# Fitting an antibody to a Thermus DUF6883 protein

How does an antibody grip a surface where glutamates sit among leucines and a tryptophan? Charged groups need water or polar partners, while greasy ones favor burial. That is the problem posed by our target, a DUF6883 domain-containing protein from Thermus. Every structure and binding outcome here is a computer prediction, not a measurement.

Target sequence: MALGFSPEAPEALEEALLRHTEEAEEVARRPGFLGQGLVLVLRGPLRGPRREVLLQSVWYLEEEGAAARLVTAYPWRGR

Starting antibody Fv: VH: QVQLVQSGAEVKKPGSSVKVSCKASGGTLGYSTVSWVRQAPGQGLEWMGGIFPDSGKTNYAQKFQGRVTITADESSAYMELSSLRSEDTAVYYCATPAGISLNYVFKYWGQGTLVTVSS VL: DIQMTQSPSTLSASVGDRVTITCRASQNINNNLAWYQQKPGKAPNLLIYKASILATGVPSRFSGSGSGTEFTLTISSLQPDDLATYYCQQDYKGVTFGQGTKVEVK

Predicted starting complex, target first:
């Protein structure tokens, strides 16, 4: 089921992901590939225009405090 | 829920130093920078600097460069301000970010520590 | 440093009024602006980040708009609980706060 995001208005997804990172809990933290950078795993709601889901998201940072890049995200099981 | 608990109020003489602590309870400091923001009586908010706890990297506001030292361990951050003047009388807050990529958007705040500098 | 200037400095309004506070940056900060509410004797409370995103738990009567150099915080219907001082804050280059806007109820 689509969450209601439009590829022609990517700002809505970007804002929803920022809000997700604000609401989510950090559930794991580990070094990146070959010990480079930082991988953070977050779990919390992602709110779309039509509905929300409980999302687990995986983020990569070249170092602590750097701009985060989304690696993957998926609905958390048990929903 | 992150809760930040700061050390108690201090009364200091001009020319001395003060060190205020900020402890995360119910968790660690997380993936978060820890910032220090002060507020003189009846005045606005002023960012002093911050630290990234894992790397130990610090950033200081130019006004405080050379007088402020921010340090951290796994669960706590510390701010030391030297060469105190009466103008440094203020409430000092620690604060941590709203989320990833929001390093200087402050969602969690300590209760504040009053530092009074008087002759 | 990027200077943040709020207007008005003090604002008096009645319960139910629409309240608008403005914040001007001395240079372009894109959307890197946050709004905080502070009540006497308390730490600031985050209301809005990235100019327009409502923080968790903040009532929907609060909204933010603007980009570049001009930003607005709006309270659509002022409540007694909204008596506070409001600060804008940029994090585009360094961190600086506006001087604050005190909101009083008539």

Numbering runs sequentially along each chain. Each mutant is compared with the parent sequence, meaning the best design so far.

## Mutant 1

Q: Is heavy-chain F52→Q with light-chain I53→N a gain or a loss?

A: A large predicted loss. F52 rests against target E64 and G65, and I53 against target E15 and L18. Polar amides may cover these surfaces poorly, but the mutant cannot be placed reliably enough to tell.

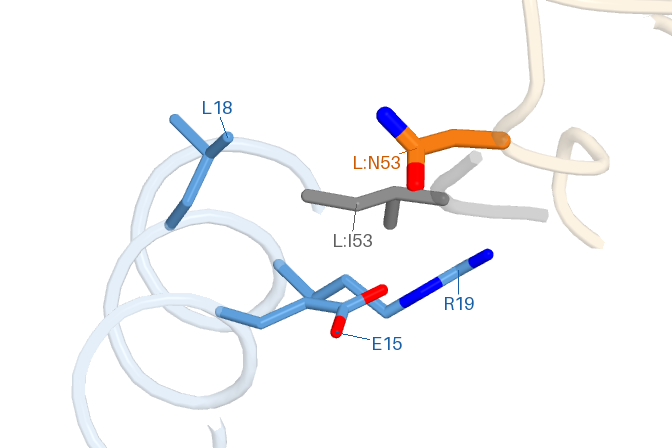
Light-chain I53→N near target E15, L18 and R19, with the old side chain gray, the new orange and target residues blue. Throughout, dashed lines are the polar contacts of just the one model drawn; the text goes by what most predictions agree on, which may be fewer bonds.

## Mutant 2

Q: Imagine heavy-chain S55→A with light-chain Y49→R. How does affinity compare?

A: Far lower, the model predicts. S55 hydrogen-bonds to target E64 through its backbone, and Y49 lies against target E22. Arginine might seem a natural partner for glutamate, yet no trustworthy binding geometry emerges.

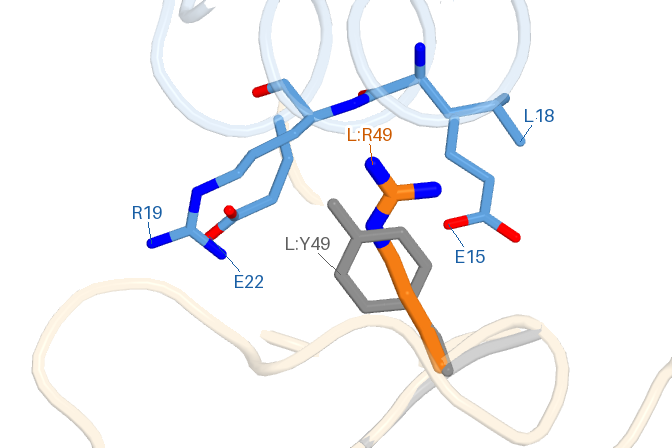
Light-chain Y49→R, overlaid on the parent's pose, near target L18 and E22.

## Mutant 3

Q: With heavy-chain Y31→E and A98→L, does the binder become less sticky?

A: Yes, far less in the prediction, with no dependable pose. Y31 contacts target E26 and L40, probably an unwelcoming place for negative charge. A98 only grazes target T21 and E22, and leucine may not fit.

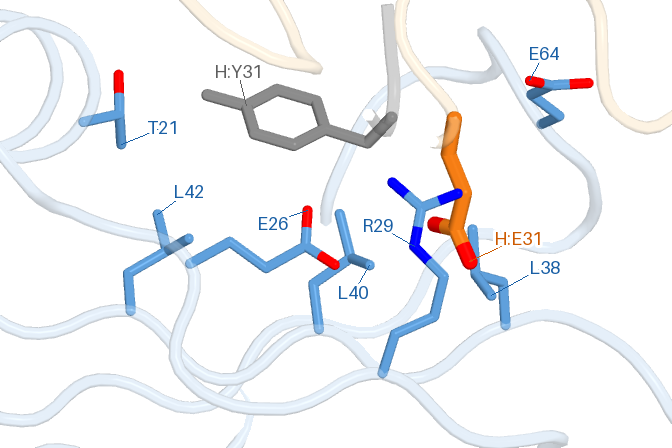
Heavy-chain Y31→E, overlaid on the parent's pose, near target E26 and L40.

## Mutant 4

Q: What do heavy-chain F52→Y and S101→N do to affinity?

A: Predicted affinity increases. Y52 keeps phenylalanine's contacts with target E64 and G65. Where S101 only brushes target A68, N101 nestles against target A67 and A68 and hydrogen-bonds to the A68 backbone. That plausibly helps, though the mutations are not tested separately. Both enter the parent sequence.

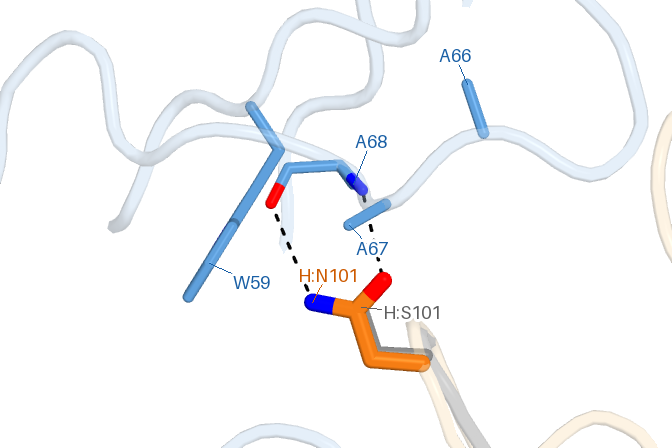
Heavy-chain S101→N beside target A67 and A68.

## Mutant 5

Q: Would you call heavy-chain S55→G with light-chain A55→T a gain or a loss?

A: A predicted gain, and both are carried forward. G55 gives up serine's side-chain hydrogen bond to target E64 but keeps the backbone one. Light-chain T55, like alanine, hardly reaches target E22. These contacts do not explain the improvement.

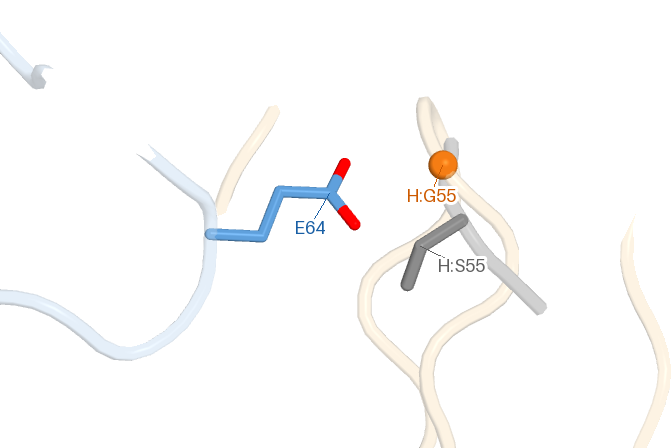
Heavy-chain S55→G beside target E64.

## Mutant 6

Q: Suppose we make heavy-chain G30→D and D54→P. How does affinity compare?

A: Higher, by prediction, so both join the parent sequence. D30 forms a salt bridge with target R29, which glycine only skims. P54 leans on target E63, replacing an aspartate close to target E64. Moving negative charge from an acidic loop toward an arginine probably suits this surface. Heavy-chain Y31 also gains a hydrogen bond to the target G37 backbone.

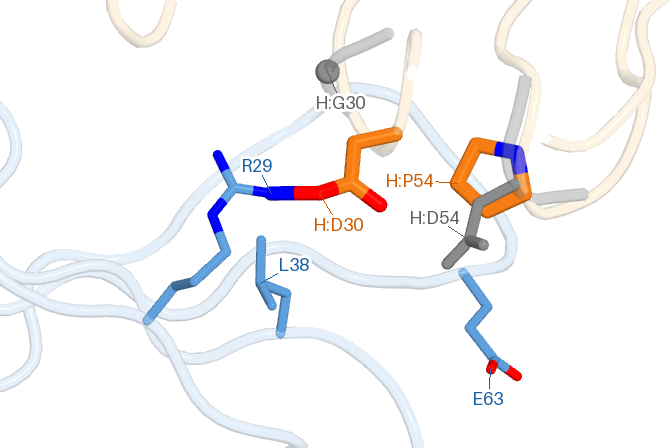
Heavy-chain G30→D and D54→P near target R29, L38 and E63, with the old binder overlaid on the new pose.

## Mutant 7

Q: Do heavy-chain N101→V and N103→S make the binder less sticky?

A: Yes, much less, as modelled. S103 preserves asparagine's hydrogen bond to the target A66 backbone. V101 meets target L18 and W59 but cannot replace the bond to target A68, and heavy-chain I100 loses its backbone bond to target T21. Added greasy contact apparently fails to compensate.

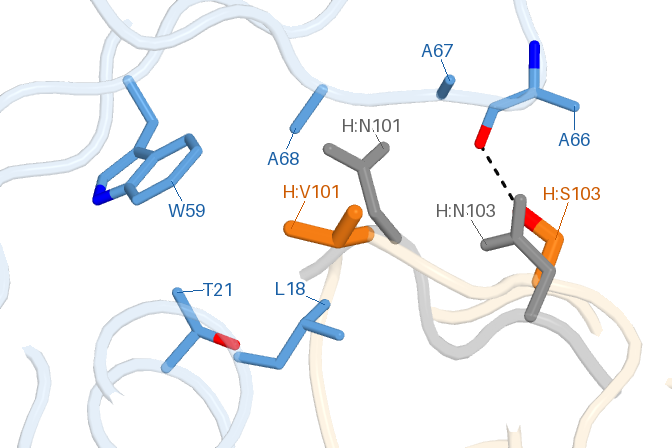
Heavy-chain N101→V and N103→S near target L18, W59, A66 and A68.

## Mutant 8

Q: How do heavy-chain N101→S and light-chain T55→A affect affinity?

A: Computed affinity falls sharply. Light-chain 55 remains at the fringe of target E22. S101 only grazes the target, and the bonds to target A68 and T21 disappear again, suggesting that asparagine helps seat this heavy-chain loop.

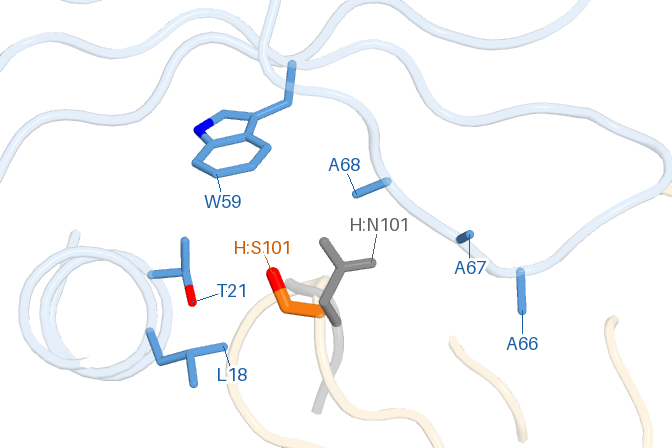
Heavy-chain N101→S near target L18, T21, W59 and A68.

## Mutant 9

Q: Gain or loss: heavy-chain Y52→F with P54→D?

A: A heavy loss in the model. Y52 by now hydrogen-bonds to the backbone of target E62 and G65; phenylalanine, lacking the hydroxyl, only rests on target E64 and G65. D54 gives up proline's contact with target E63 and returns charge near the acidic loop. New backbone bonds to target E64 seemingly cannot make up the difference.

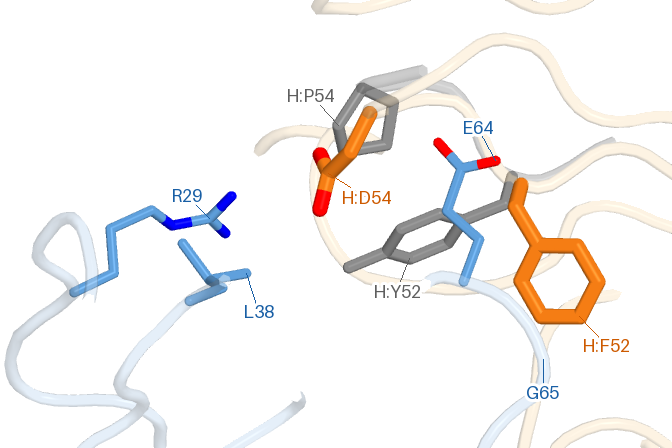
Heavy-chain Y52→F and P54→D near target R29, E64 and G65, with the old binder overlaid on the new pose.

## Mutant 10

Q: Picture heavy-chain A98→Y with L102→Y. How does affinity compare?

A: Much lower, we expect, and the pose is uncertain. A98 sits at the edge of target T21 and E22, while L102 covers target L18. The larger rings may crowd this helix.

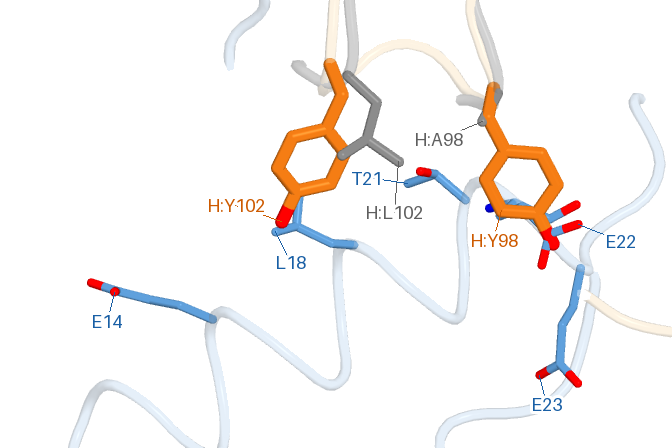
Heavy-chain A98→Y and L102→Y, overlaid on the parent's pose, near target L18, T21 and E22.

## Mutant 11

Q: Is the binder less sticky with heavy-chain Y31→L and N103→D?

A: Yes, far less by prediction. Y31 spans target G37, L38, L61 and E63 and bonds to the G37 backbone; leucine reaches only target L40. D103 loses the bond to target A66, perhaps because aspartate cannot donate to a backbone carbonyl.

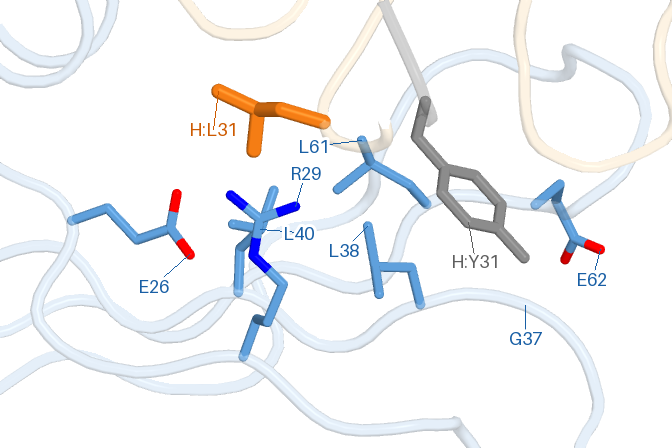
Heavy-chain Y31→L near target G37, L38, L40 and L61.

## Mutant 12

Q: What is the effect of heavy-chain T33→S and G99→N?

A: No discernible change in predicted affinity, so the parent sequence stays. S33 loses a faint touch on target A66. N99, unlike glycine, hydrogen-bonds to target T21 and the L18 backbone, but heavy-chain I100 and Y52 lose bonds to target T21 and G65. Gains and losses may cancel.

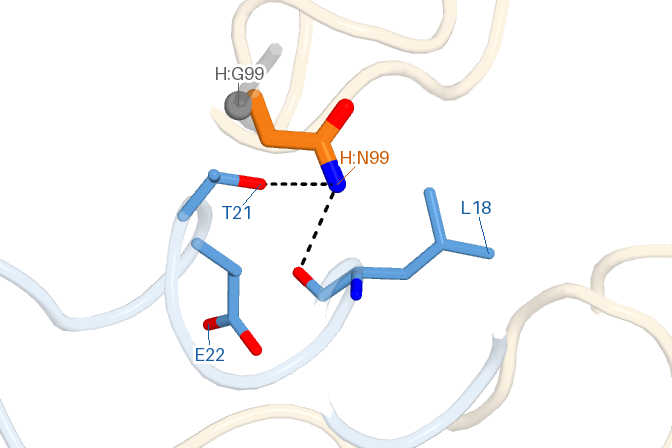
Heavy-chain G99→N beside target L18, T21 and E22.

## Mutant 13

Q: In your view, is light-chain I53→E with T55→A a gain or a loss?

A: A large computed loss, with no credible placement. T55 has little contact to lose, whereas I53 lies across target E15 and R19. Glutamate could pair with that arginine, but may sacrifice nonpolar contact and repel E15.

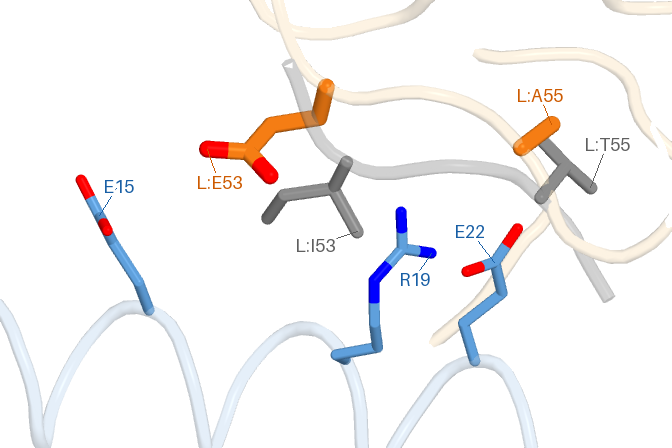
Light-chain I53→E and T55→A near target E15, R19 and E22.

## Mutant 14

Q: Consider heavy-chain D30→N with K107→V. How does affinity compare?

A: Far lower in the prediction, and the binding geometry is unresolved. D30 pairs with target R29, and K107 with target E22. Neutral replacements cannot form these salt bridges, a likely cause, though we cannot apportion the cost.

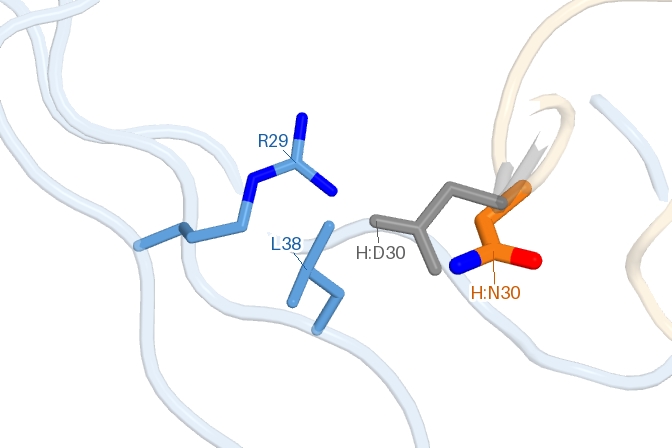
Heavy-chain D30→N, overlaid on the parent's pose, near target R29 and L38.

## Mutant 15

Q: Do heavy-chain I100→Q and light-chain Y49→K reduce stickiness?

A: Yes, greatly, says the model, which settles on no reliable pose. I100 sits against target T21, L42 and W59, a largely greasy patch probably ill-suited to an amide. Y49 both covers and hydrogen-bonds to target E22; lysine offers charge but no ring.

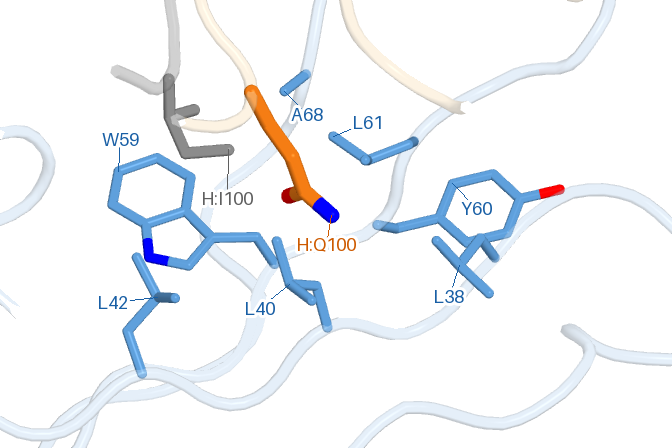
Heavy-chain I100→Q, overlaid on the parent's pose, near target L40, L42 and W59.

## Mutant 16

Q: What happens to affinity with heavy-chain Y52→G and light-chain I53→L?

A: Predicted affinity decreases. L53 retains isoleucine's contacts with target E15 and R19. G52 trades tyrosine's broad hold on the target's E62–A66 loop for a backbone bond to E64, making it the likelier cause.

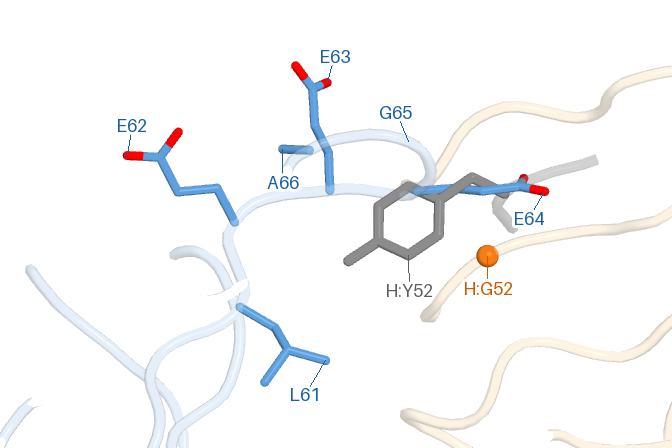
Heavy-chain Y52→G beside the target loop from L61 to A66.

## Mutant 17

Q: Is heavy-chain K57→P with N103→Q a gain or a loss?

A: A large modelled loss. P57 presses on target E64, which lysine scarcely meets. Q103 loses the bond to target A66, perhaps through its extra length, and heavy-chain Y52 loses part of its hold on that loop.

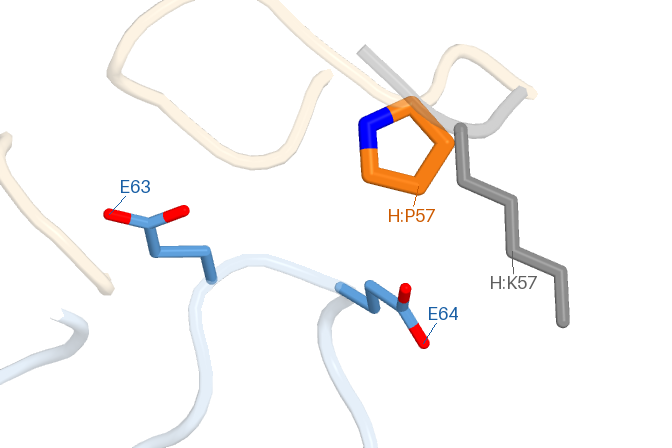
Heavy-chain K57→P near target E63 and E64.

## Mutant 18

Q: Imagine heavy-chain Y52→M with N101→R. How does affinity compare?

A: Far lower, by computation. R101 keeps the bond to target A68 and adds contact with target W59, but M52 merely brushes target G65. Heavy-chain Y31 also leaves target G37, as in the other mutants that replace Y52, so these tyrosines may work together.

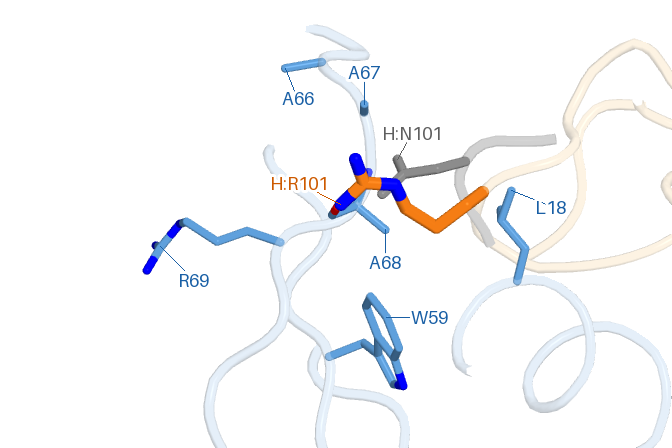
Heavy-chain N101→R near target W59 and A68.

## What this target wants

The best design is mutant 6, carrying heavy-chain G30→D, F52→Y, D54→P, S55→G and S101→N, plus light-chain A55→T. It is predicted to bind far better than the start, with moderate confidence in its interface.

Final sequence: VH: QVQLVQSGAEVKKPGSSVKVSCKASGGTLDYSTVSWVRQAPGQGLEWMGGIYPPGGKTNYAQKFQGRVTITADESSAYMELSSLRSEDTAVYYCATPAGINLNYVFKYWGQGTLVTVSS VL: DIQMTQSPSTLSASVGDRVTITCRASQNINNNLAWYQQKPGKAPNLLIYKASILTTGVPSRFSGSGSGTEFTLTISSLQPDDLATYYCQQDYKGVTFGQGTKVEVK

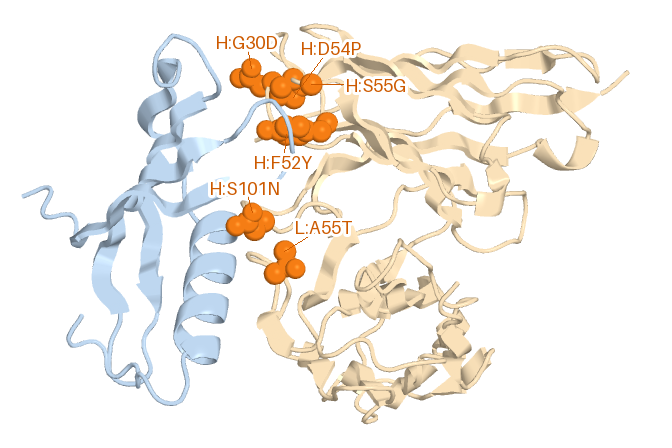
The final complex, with the target pale blue, the binder pale orange and side chains that differ from the start as orange spheres.

Since mutations come in pairs, individual preferences remain inferences. The predictions favor heavy-chain tyrosines at 31 and 52 and asparagines at 101 and 103, which hydrogen-bond to the target's backbone at G37 and along E62–A68. Heavy-chain P54 and G55 fit beside target E63.

They also favor aliphatic side chains at heavy-chain 100, against target L42 and W59, at heavy-chain 102, against target L18, and at light-chain 53, against target E15 and R19. Heavy-chain D30 supplies the countercharge for target R29, and heavy-chain K107 that for target E22, which light-chain Y49 and T56 also hold.

They disfavor replacing the interface tyrosines, making those aliphatic positions polar, enlarging heavy-chain 98, and bringing negative charge near the target's glutamates.